# Designing a minibinder against a cupin protein

The starting design is a helical minibinder of 64 residues that rests mainly its second helix against the target, a quercetin dioxygenase-like cupin family protein from Actinomycetes.

Target sequence: MAVVRATAEPVEMHGFRFTPLASPSRGTTTLAMWTVTAPPGASSPRHSMTEEEVLLVQRGRVVAHVGDASWELAAGDGVVVPPGEEFLLDNPFDEPADLLACTTAGMRARVGGAEITPPWAL

Starting binder sequence: SKYAGLSLKEQFEVFKEEVLEEAKSIKDPKERKAFYEKNFDGFAQFYGTPEASELAKEALKEVQ

A model of the two together, with the target as the first chain:
Amino acid sequence: MAVVRATAEPVEMHGFRFTPLASPSRGTTTLAMWTVTAPPGASSPRHSMTEEEVLLVQRGRVVAHVGDASWELAAGDGVVVPPGEEFLLDNPFDEPADLLACTTAGMRARVGGAEITPPWAL
Amino acid sequence: SKYAGLSLKEQFEVFKEEVLEEAKSIKDPKERKAFYEKNFDGFAQFYGTPEASELAKEALKEVQ
Repeated sequence: MAVVRATAEPVEMHGFRFTPLASPSRGTTTLAMWTVTAPPGASSPRHSMTEEEVLLVQRGRVVAHVGDASWELAAGDGVVVPPGEEFLLDNPFDEPADLLACTTAGMRARVGGAEITPPWAL
Repeated sequence: SKYAGLSLKEQFEVFKEEVLEEAKSIKDPKERKAFYEKNFDGFAQFYGTPEASELAKEALKEVQ
């Protein structure tokens, strides 16, 4: 049993802010969850994950690029990114966006051929 | 978790150890060199900072 607190130190990367919520170092065995803040103009590197990832928009808007398709997502919307699918998140809009992300503990990101465990999922 | 609370440099050292260990199973020198390049360049792309790029460059020099 563990309590999730909204006081974790964020990790900043590519202008995005990632705040861990639940992860193995925070008491989970199966799931990892964090928040993402995407400021105006932020764009992630193109990457894939070894596990399924779900992102839900809590506030603002983003564009999710999954494979060759893209989707504008607003608050209440989300995207399911299958394992191995190429993904890029950007915020081309004028306001920040906040998202909730969830995946399997032990997930690794793939960028340019490297596999890396993101620090917000540890 | 072994990554919790680690600086970027410390995280890179753990990552580099993993890459070096996996490279032991790659017999072809050209394939091994390409493996190093993809992994260290990928690390730099993932973090997107000058520090990450410098760590990747130094590791590439070390393995050549």

Every structure here, and every verdict on what a change does to binding, is computed rather than measured.

At the centre, binder Phe46 lies on a largely nonpolar patch of target Met13, Ala109, Val111, Ile116, Pro118, Pro119 and Trp120. Binder Phe15, Phe43 and Tyr47 also reach this patch, while Gln45 and Phe46 make backbone hydrogen bonds to target His14. Around the rim, binder Glu18 pairs with target Arg108, Lys38 meets target Gly113, and Ser1 and Tyr3 rest on target Leu122.

1. Problem: Binder Glu18 forms a salt bridge with target Arg108, and Tyr47 lies against target Met13 and Pro119. What do Glu18Gln and Tyr47His do together? Solution: The design is predicted to bind more weakly, so the start remains the running best. No reliable placement of the binder emerges. Losing the charge pair, shrinking the nonpolar ring surface, or both could be responsible.

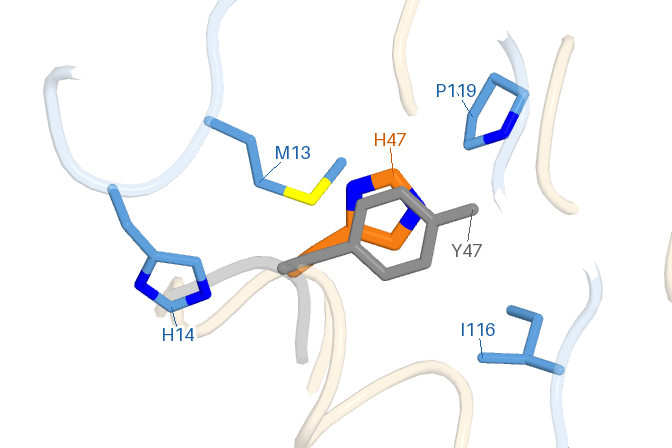
Tyr47His near target Met13, His14, Ile116 and Pro119, with the old side chain gray, the new one orange and the target's residues blue. Only one of the repeated predictions is pictured each time, with dashes for its possible hydrogen bonds; the text follows the consensus of the predictions, so the two can differ.

2. Problem: Binder Phe15 touches target Ala114 and Ile116, while Tyr47 covers target Met13 and Pro119. How does Phe15Tyr with Tyr47Leu fare? Solution: Weaker binding is predicted, and both changes are dropped. The binder's position is too uncertain to read contacts from. The added hydroxyl may suit nonpolar surroundings poorly, or leucine may be a poor substitute for a flat ring.

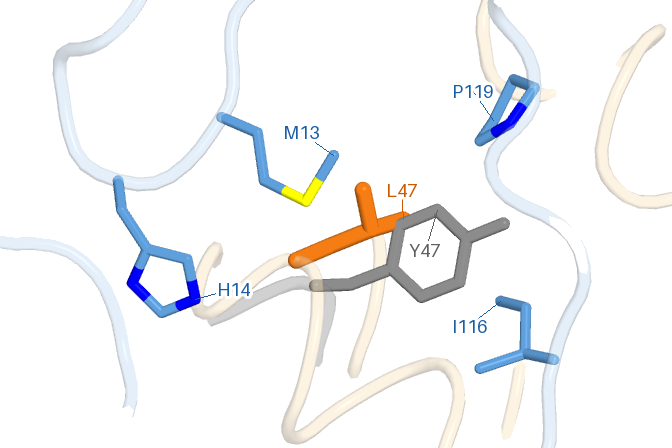
Tyr47Leu with target Met13, His14, Ile116 and Pro119.

3. Problem: Binder Phe43 rests on target Ile116, and Gln45 contacts target Val111 and His14. What follows from Phe43Trp and Gln45Ser? Solution: Predicted binding is about the same, and the running best stands. Trp43 still reaches target Ile116. Ser45 loses target Val111 but keeps the backbone hydrogen bond to His14. Both changes may be tolerated, or their effects may cancel.

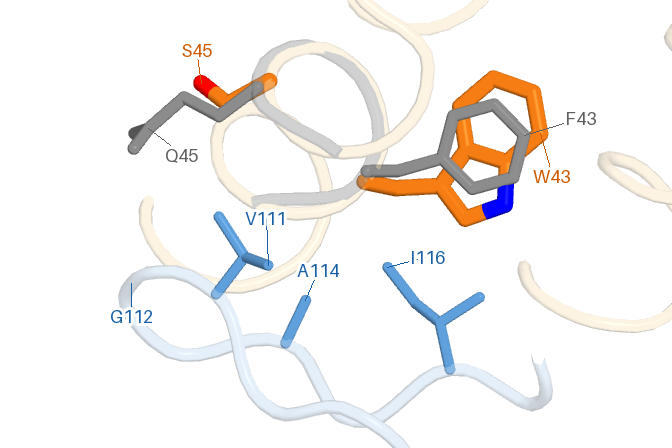
Gln45Ser and Phe43Trp with target Val111, Gly112, Ala114 and Ile116.

4. Problem: Binder Ala4, in the opening loop, grazes target Ser25 and Leu122. What if Ala4Leu comes with Tyr47Met, replacing the ring over target Met13 and Pro119? Solution: This variant is predicted to bind more weakly and is set aside. It has no dependable bound arrangement. Histidine, leucine and methionine at binder position 47 now share this result, suggesting a preference for a six-membered aromatic ring, although each comes with another change.

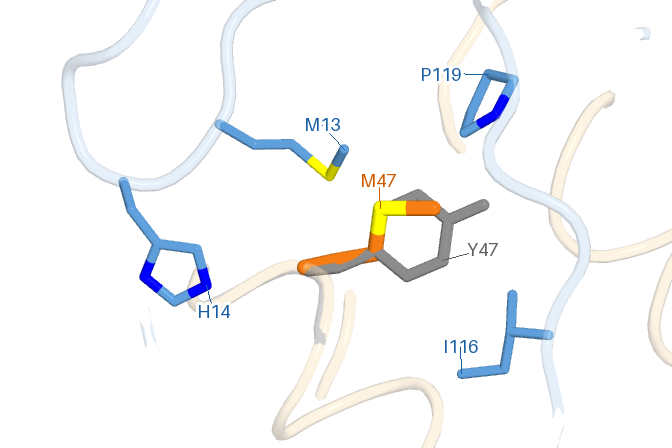
Tyr47Met with target Met13, His14, Ile116 and Pro119.

5. Problem: What does Ala4Pro do alone, at that same light contact with target Ser25 and Leu122? Solution: The design is predicted to bind about as tightly as before, and alanine stays. Pro4 makes no lasting contact with the target, so alanine's light touch probably contributes little here.

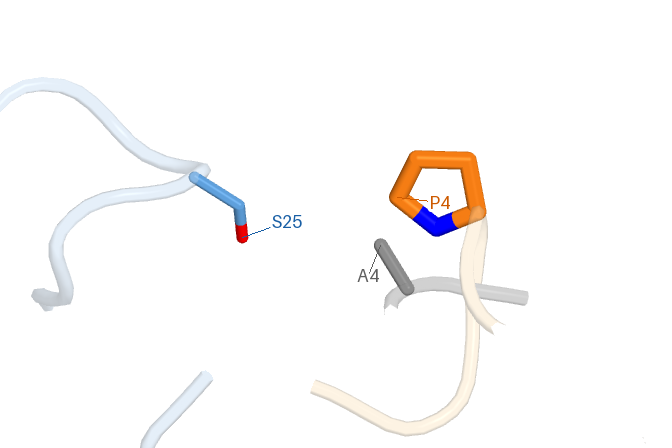
Ala4Pro with target Ser25.

6. Problem: Binder Glu22, in the first helix, has no stable target contact, and Lys38, in the second, leans on target Gly113. What comes of reversing both charges with Glu22Lys and Lys38Asp? Solution: The design is predicted to bind far more tightly and becomes the running best. Asp38 sits against target Gly112 and Gly113, hydrogen bonding to the Gly113 backbone through both its side chain and its own backbone. Binder Asn39 now also meets that glycine, while Lys22 only brushes target Glu115. Glycines leave a loop's backbone accessible to a short acceptor such as aspartate, which plausibly explains the gain, though neither change is tested alone.

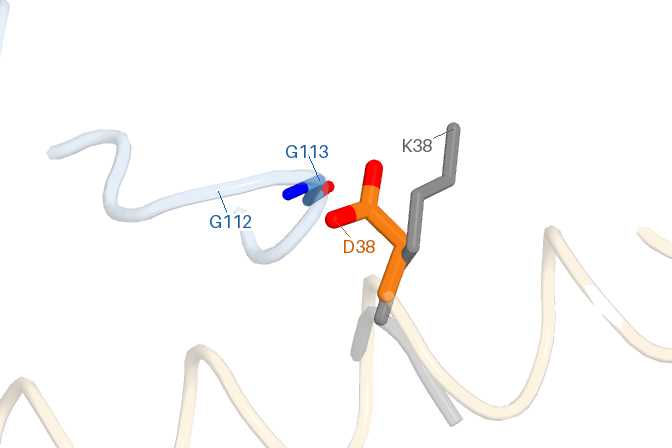
Lys38Asp with target Gly112 and Gly113.

7. Problem: Binder Gln11 skims target Pro119, Gln45 contacts target His14 and Val111, and Tyr47 lies on target Met13 and Pro119. What do Gln11Leu, Gln45Glu and Tyr47Phe bring? Solution: Tighter binding is predicted, and all three are carried forward. Leu11 lightly touches target Pro119 and Leu122, Glu45 keeps glutamine's contacts, and Phe47 adds target Ile116 to those of tyrosine. A less polar face may match this patch better, but the credit cannot be divided.

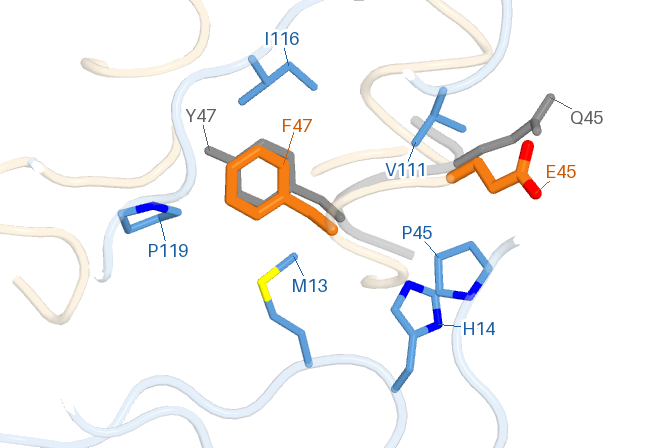
Tyr47Phe and Gln45Glu with target Met13, His14, Pro45, Val111, Ile116 and Pro119.

8. Problem: Binder Asp41 sits in the second helix without a persistent target contact. Does Asp41Gly matter? Solution: It does: the design is predicted to bind more tightly, and glycine joins the running best. Gly41 has no persistent partner either, so the contacts do not explain the gain.

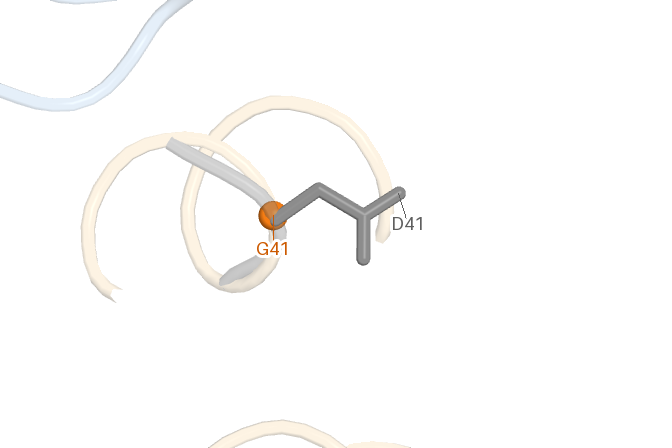
Asp41Gly, with no target residue near enough to be drawn.

9. Problem: Binder Phe15 lies against target Ala114 and Ile116, and Glu45 contacts target His14 and Val111. What happens with Phe15Tyr and Glu45Ser? Solution: The pair is predicted to bind far more weakly and is not kept. Tyr15 retains the ring's contacts, while Ser45 loses target Val111. At target Gly113, binder Asp38 trades its side-chain hydrogen bond for a backbone one and Asn39 loses contact, although Phe46 gains target Pro119. Serine appears without net cost in step 3, and Tyr15 accompanies a loss in step 2, so suspicion falls on the tyrosine hydroxyl, without proof.

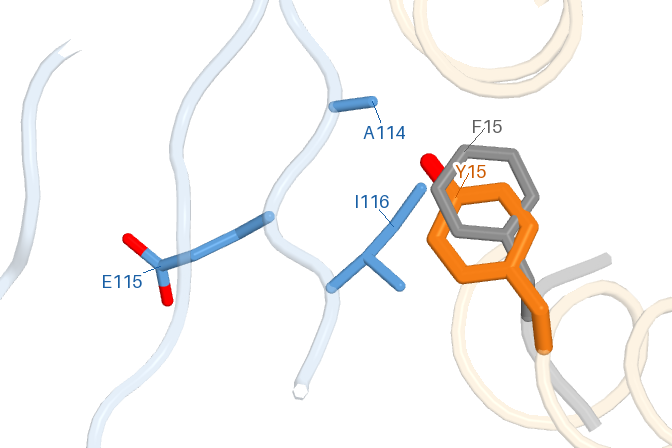
Phe15Tyr with target Ala114, Glu115 and Ile116.

10. Problem: Binder Asn39 touches target Gly113, while Phe46 and Phe47 cover the patch around target Met13 and Ile116. What do Asn39Tyr, Phe46Ser and Phe47Val do? Solution: Predicted binding is far weaker, leaving the running best unchanged. The binder sits differently: Tyr39 takes over target Met13, Ile116 and Pro119, Ser46 hydrogen bonds to target Arg26 and Pro119, and Val47 meets target Ser25. Removing both rings probably takes away the anchor for the earlier arrangement.

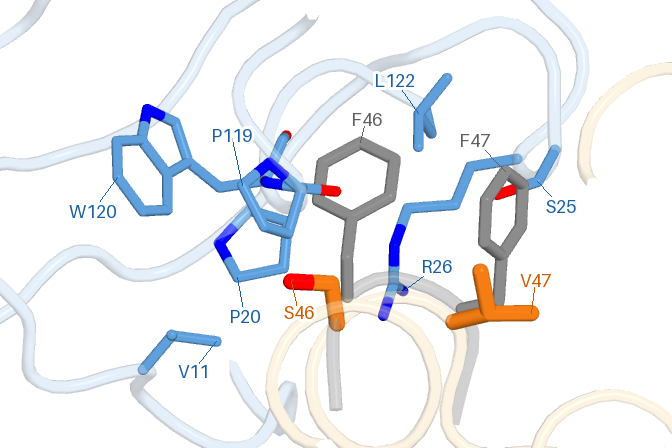
Phe46Ser and Phe47Val, with the old binder overlaid on the new pose, near target Ser25, Arg26 and Pro119.

11. Problem: Binder Leu11, in the first helix, just reaches target Pro119 and Leu122. What is the effect of Leu11Pro? Solution: The variant is predicted to bind more weakly, so leucine stays. Pro11 has no steady partner. Binder Tyr3, which in the running best lies on target Val11, Met13 and Pro119, moves to target Arg17, and binder Leu6 meets target Val11. Proline restricts the backbone and lacks an amide hydrogen, so it may disturb the helix and displace the preceding loop.

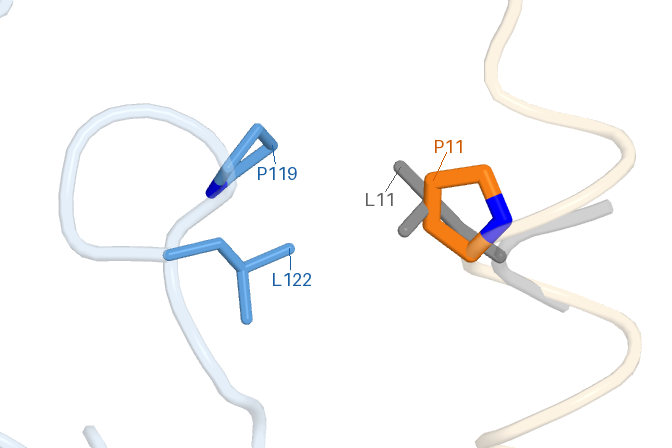
Leu11Pro with target Pro119 and Leu122.

12. Problem: Binder Asp38 touches target Gly112 and hydrogen bonds to the backbone of Gly113. How does Asp38His compare? Solution: Far weaker binding is predicted, and aspartate is retained. His38 only grazes target Gly113 and Ala114, the hydrogen bond disappears, and binder Asn39 loses its contact too. This lone change supports the inference that a compact carboxylate fits the loop better than histidine's ring or the original long lysine.

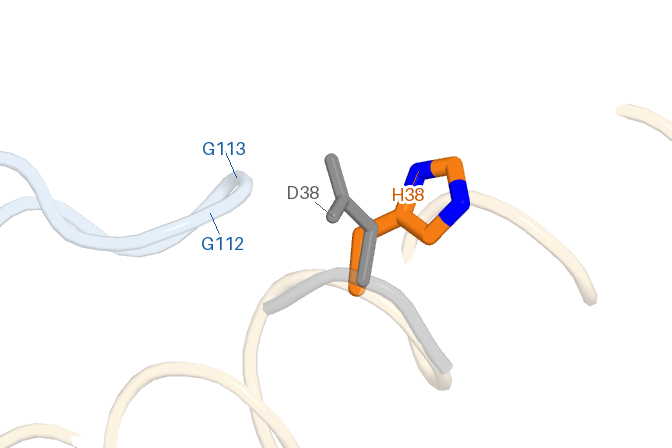
Asp38His with target Gly112 and Gly113.

13. Problem: Binder Gly42, in the second helix, makes faint contact with target Val111, Ala114 and Ile116. What does Gly42Phe do? Solution: The design is predicted to bind far more weakly, and glycine remains. No trustworthy placement is found. Glycine probably lets the helix approach the target closely, leaving no room for a ring even among nonpolar neighbours.

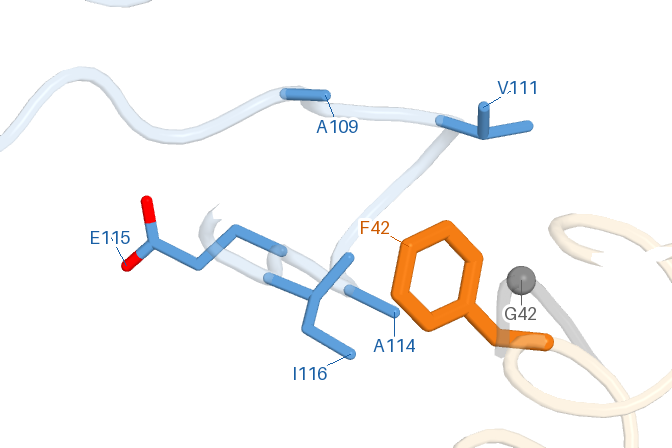
Gly42Phe with target Ala109, Val111, Ala114, Glu115 and Ile116.

14. Problem: Binder Tyr3 rests on target Val11, Met13 and Pro119, and Glu18 pairs with target Arg108. What follows from Tyr3Ile and Glu18Asn? Solution: Binding is predicted to be far weaker, and neither is adopted. Ile3 merely brushes target Leu122, Asn18 loses the salt bridge, and binder Ala4 comes off target Pro119. Both the broad ring and the charge pair may matter, but their shares are unknown.

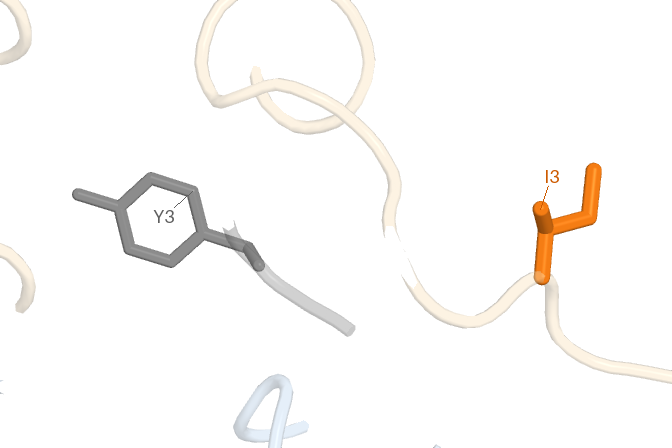
Tyr3Ile, with the old binder overlaid on the new pose and no target residue near enough to be drawn.

15. Problem: Binder Tyr3 contacts target Val11, Met13 and Pro119; Phe15, target Ala114 and Ile116; and Phe47, target Met13, Ile116 and Pro119. What about Tyr3His, Phe15Met and Phe47Tyr? Solution: The combination is predicted to bind far more weakly and is discarded. His3 keeps only target Pro119, Met15 has no lasting contact, and Tyr47 loses target Ile116. Binder Asp38 gains a backbone hydrogen bond with target Gly113, and Phe46 reaches target Pro119, but these apparently cannot offset the thinner nonpolar packing.

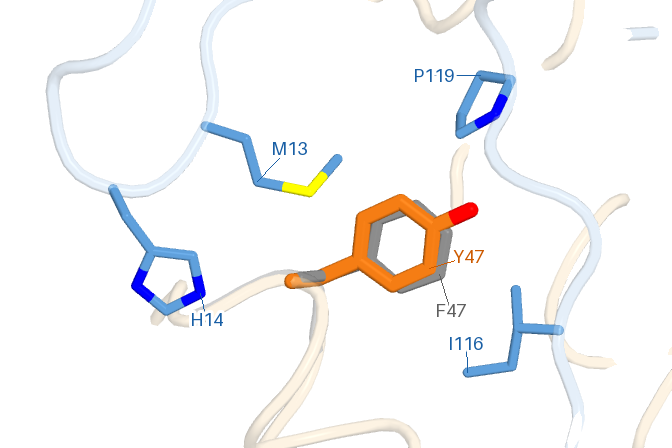
Phe47Tyr with target Met13, His14, Ile116 and Pro119.

16. Problem: Binder Lys2 skims target Val11, while Phe46 lies on target Met13, Ala109, Val111, Ile116 and Pro118. What do Lys2Asn and Phe46Tyr do? Solution: The design is predicted to bind more tightly and becomes the running best. Asn2 touches target Val11 just as lightly. Tyr46 keeps the backbone hydrogen bond to target His14 and the ring's contacts apart from Pro118. No new contact accounts for the gain.

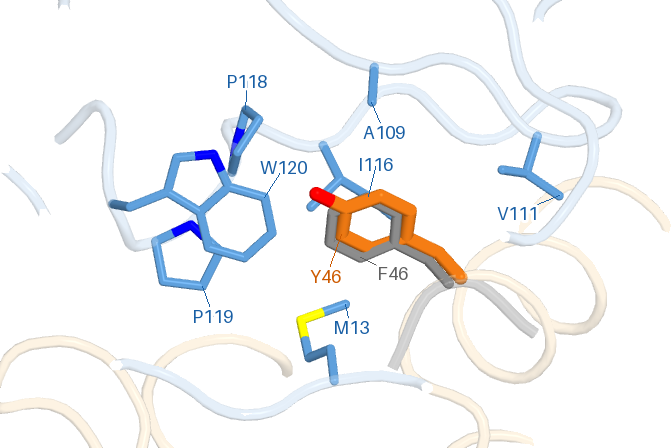
Phe46Tyr with target Met13, Ala109, Val111, Ile116, Pro118, Pro119 and Trp120.

17. Problem: Binder Asn2 grazes target Val11, Tyr46 fills the central patch, and Val63, in the third helix, has no regular target contact. What happens with Asn2Lys, Tyr46Phe and Val63Ile? Solution: Weaker binding is predicted, so the running best stands. Lys2 and Ile63 make no stable contact. Phe46 adds target Pro118 and Trp120, and binder Glu45 adds target Pro45, but Tyr3 loses target Met13 and Asp38 loses target Gly112. The result fits a benefit from Asn2, Tyr46 or both, although Val63Ile could also contribute.

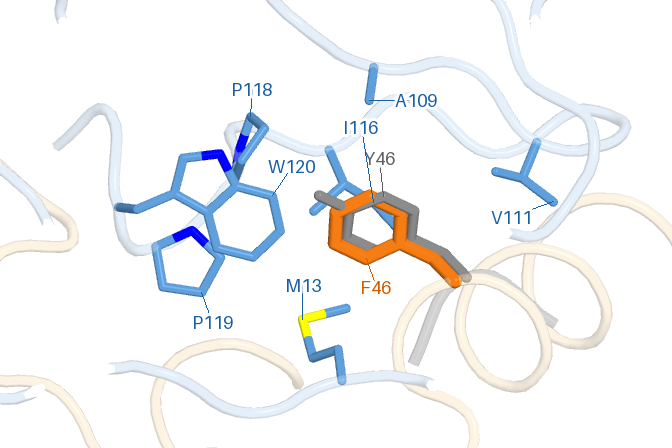
Tyr46Phe with target Met13, Ala109, Val111, Ile116, Pro118, Pro119 and Trp120.

The overall best is the design from step 16, which is predicted to bind far more tightly than the start. It carries Lys2Asn, Gln11Leu, Glu22Lys, Lys38Asp, Asp41Gly, Gln45Glu, Phe46Tyr and Tyr47Phe.

Final binder sequence: SNYAGLSLKELFEVFKEEVLEKAKSIKDPKERKAFYEDNFGGFAEYFGTPEASELAKEALKEVQ

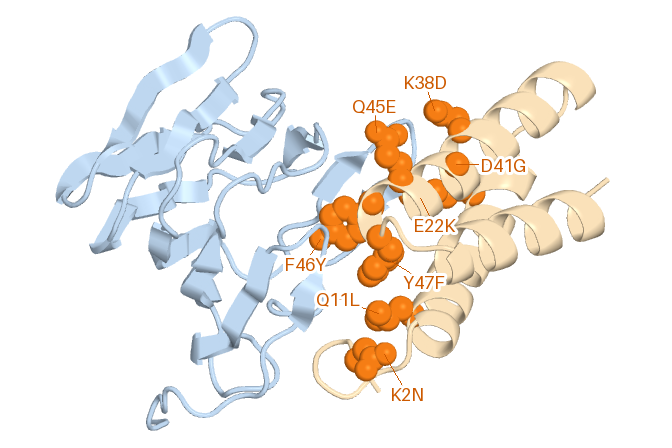
The whole final complex, with the target pale blue, the binder pale orange and side chains that differ from the start as orange spheres.

What does this target want from a binder? The predictions favor an aromatic cluster over target Met13, Val111, Ile116 and Pro119, with binder Tyr46 and Phe47 at the centre and Tyr3, Phe15 and Phe43 around them. Tryptophan also appears acceptable at position 43. At the rim, they favor a short acceptor, binder Asp38, against the backbone of target Gly113, with Asn39 alongside. They also appear to favor keeping the acid at binder position 18 opposite target Arg108, while Glu45 supplies packing on target Val111.

Within the binder, glycine is favored at position 42, probably for lack of room, and at position 41, for reasons the contacts do not show. The predictions disfavor a bulky ring at 42, histidine at 38 and proline at 11. On the less direct evidence of combined changes, they also argue against replacing Tyr3 or Phe15, or giving up the six-membered rings at 46 and 47.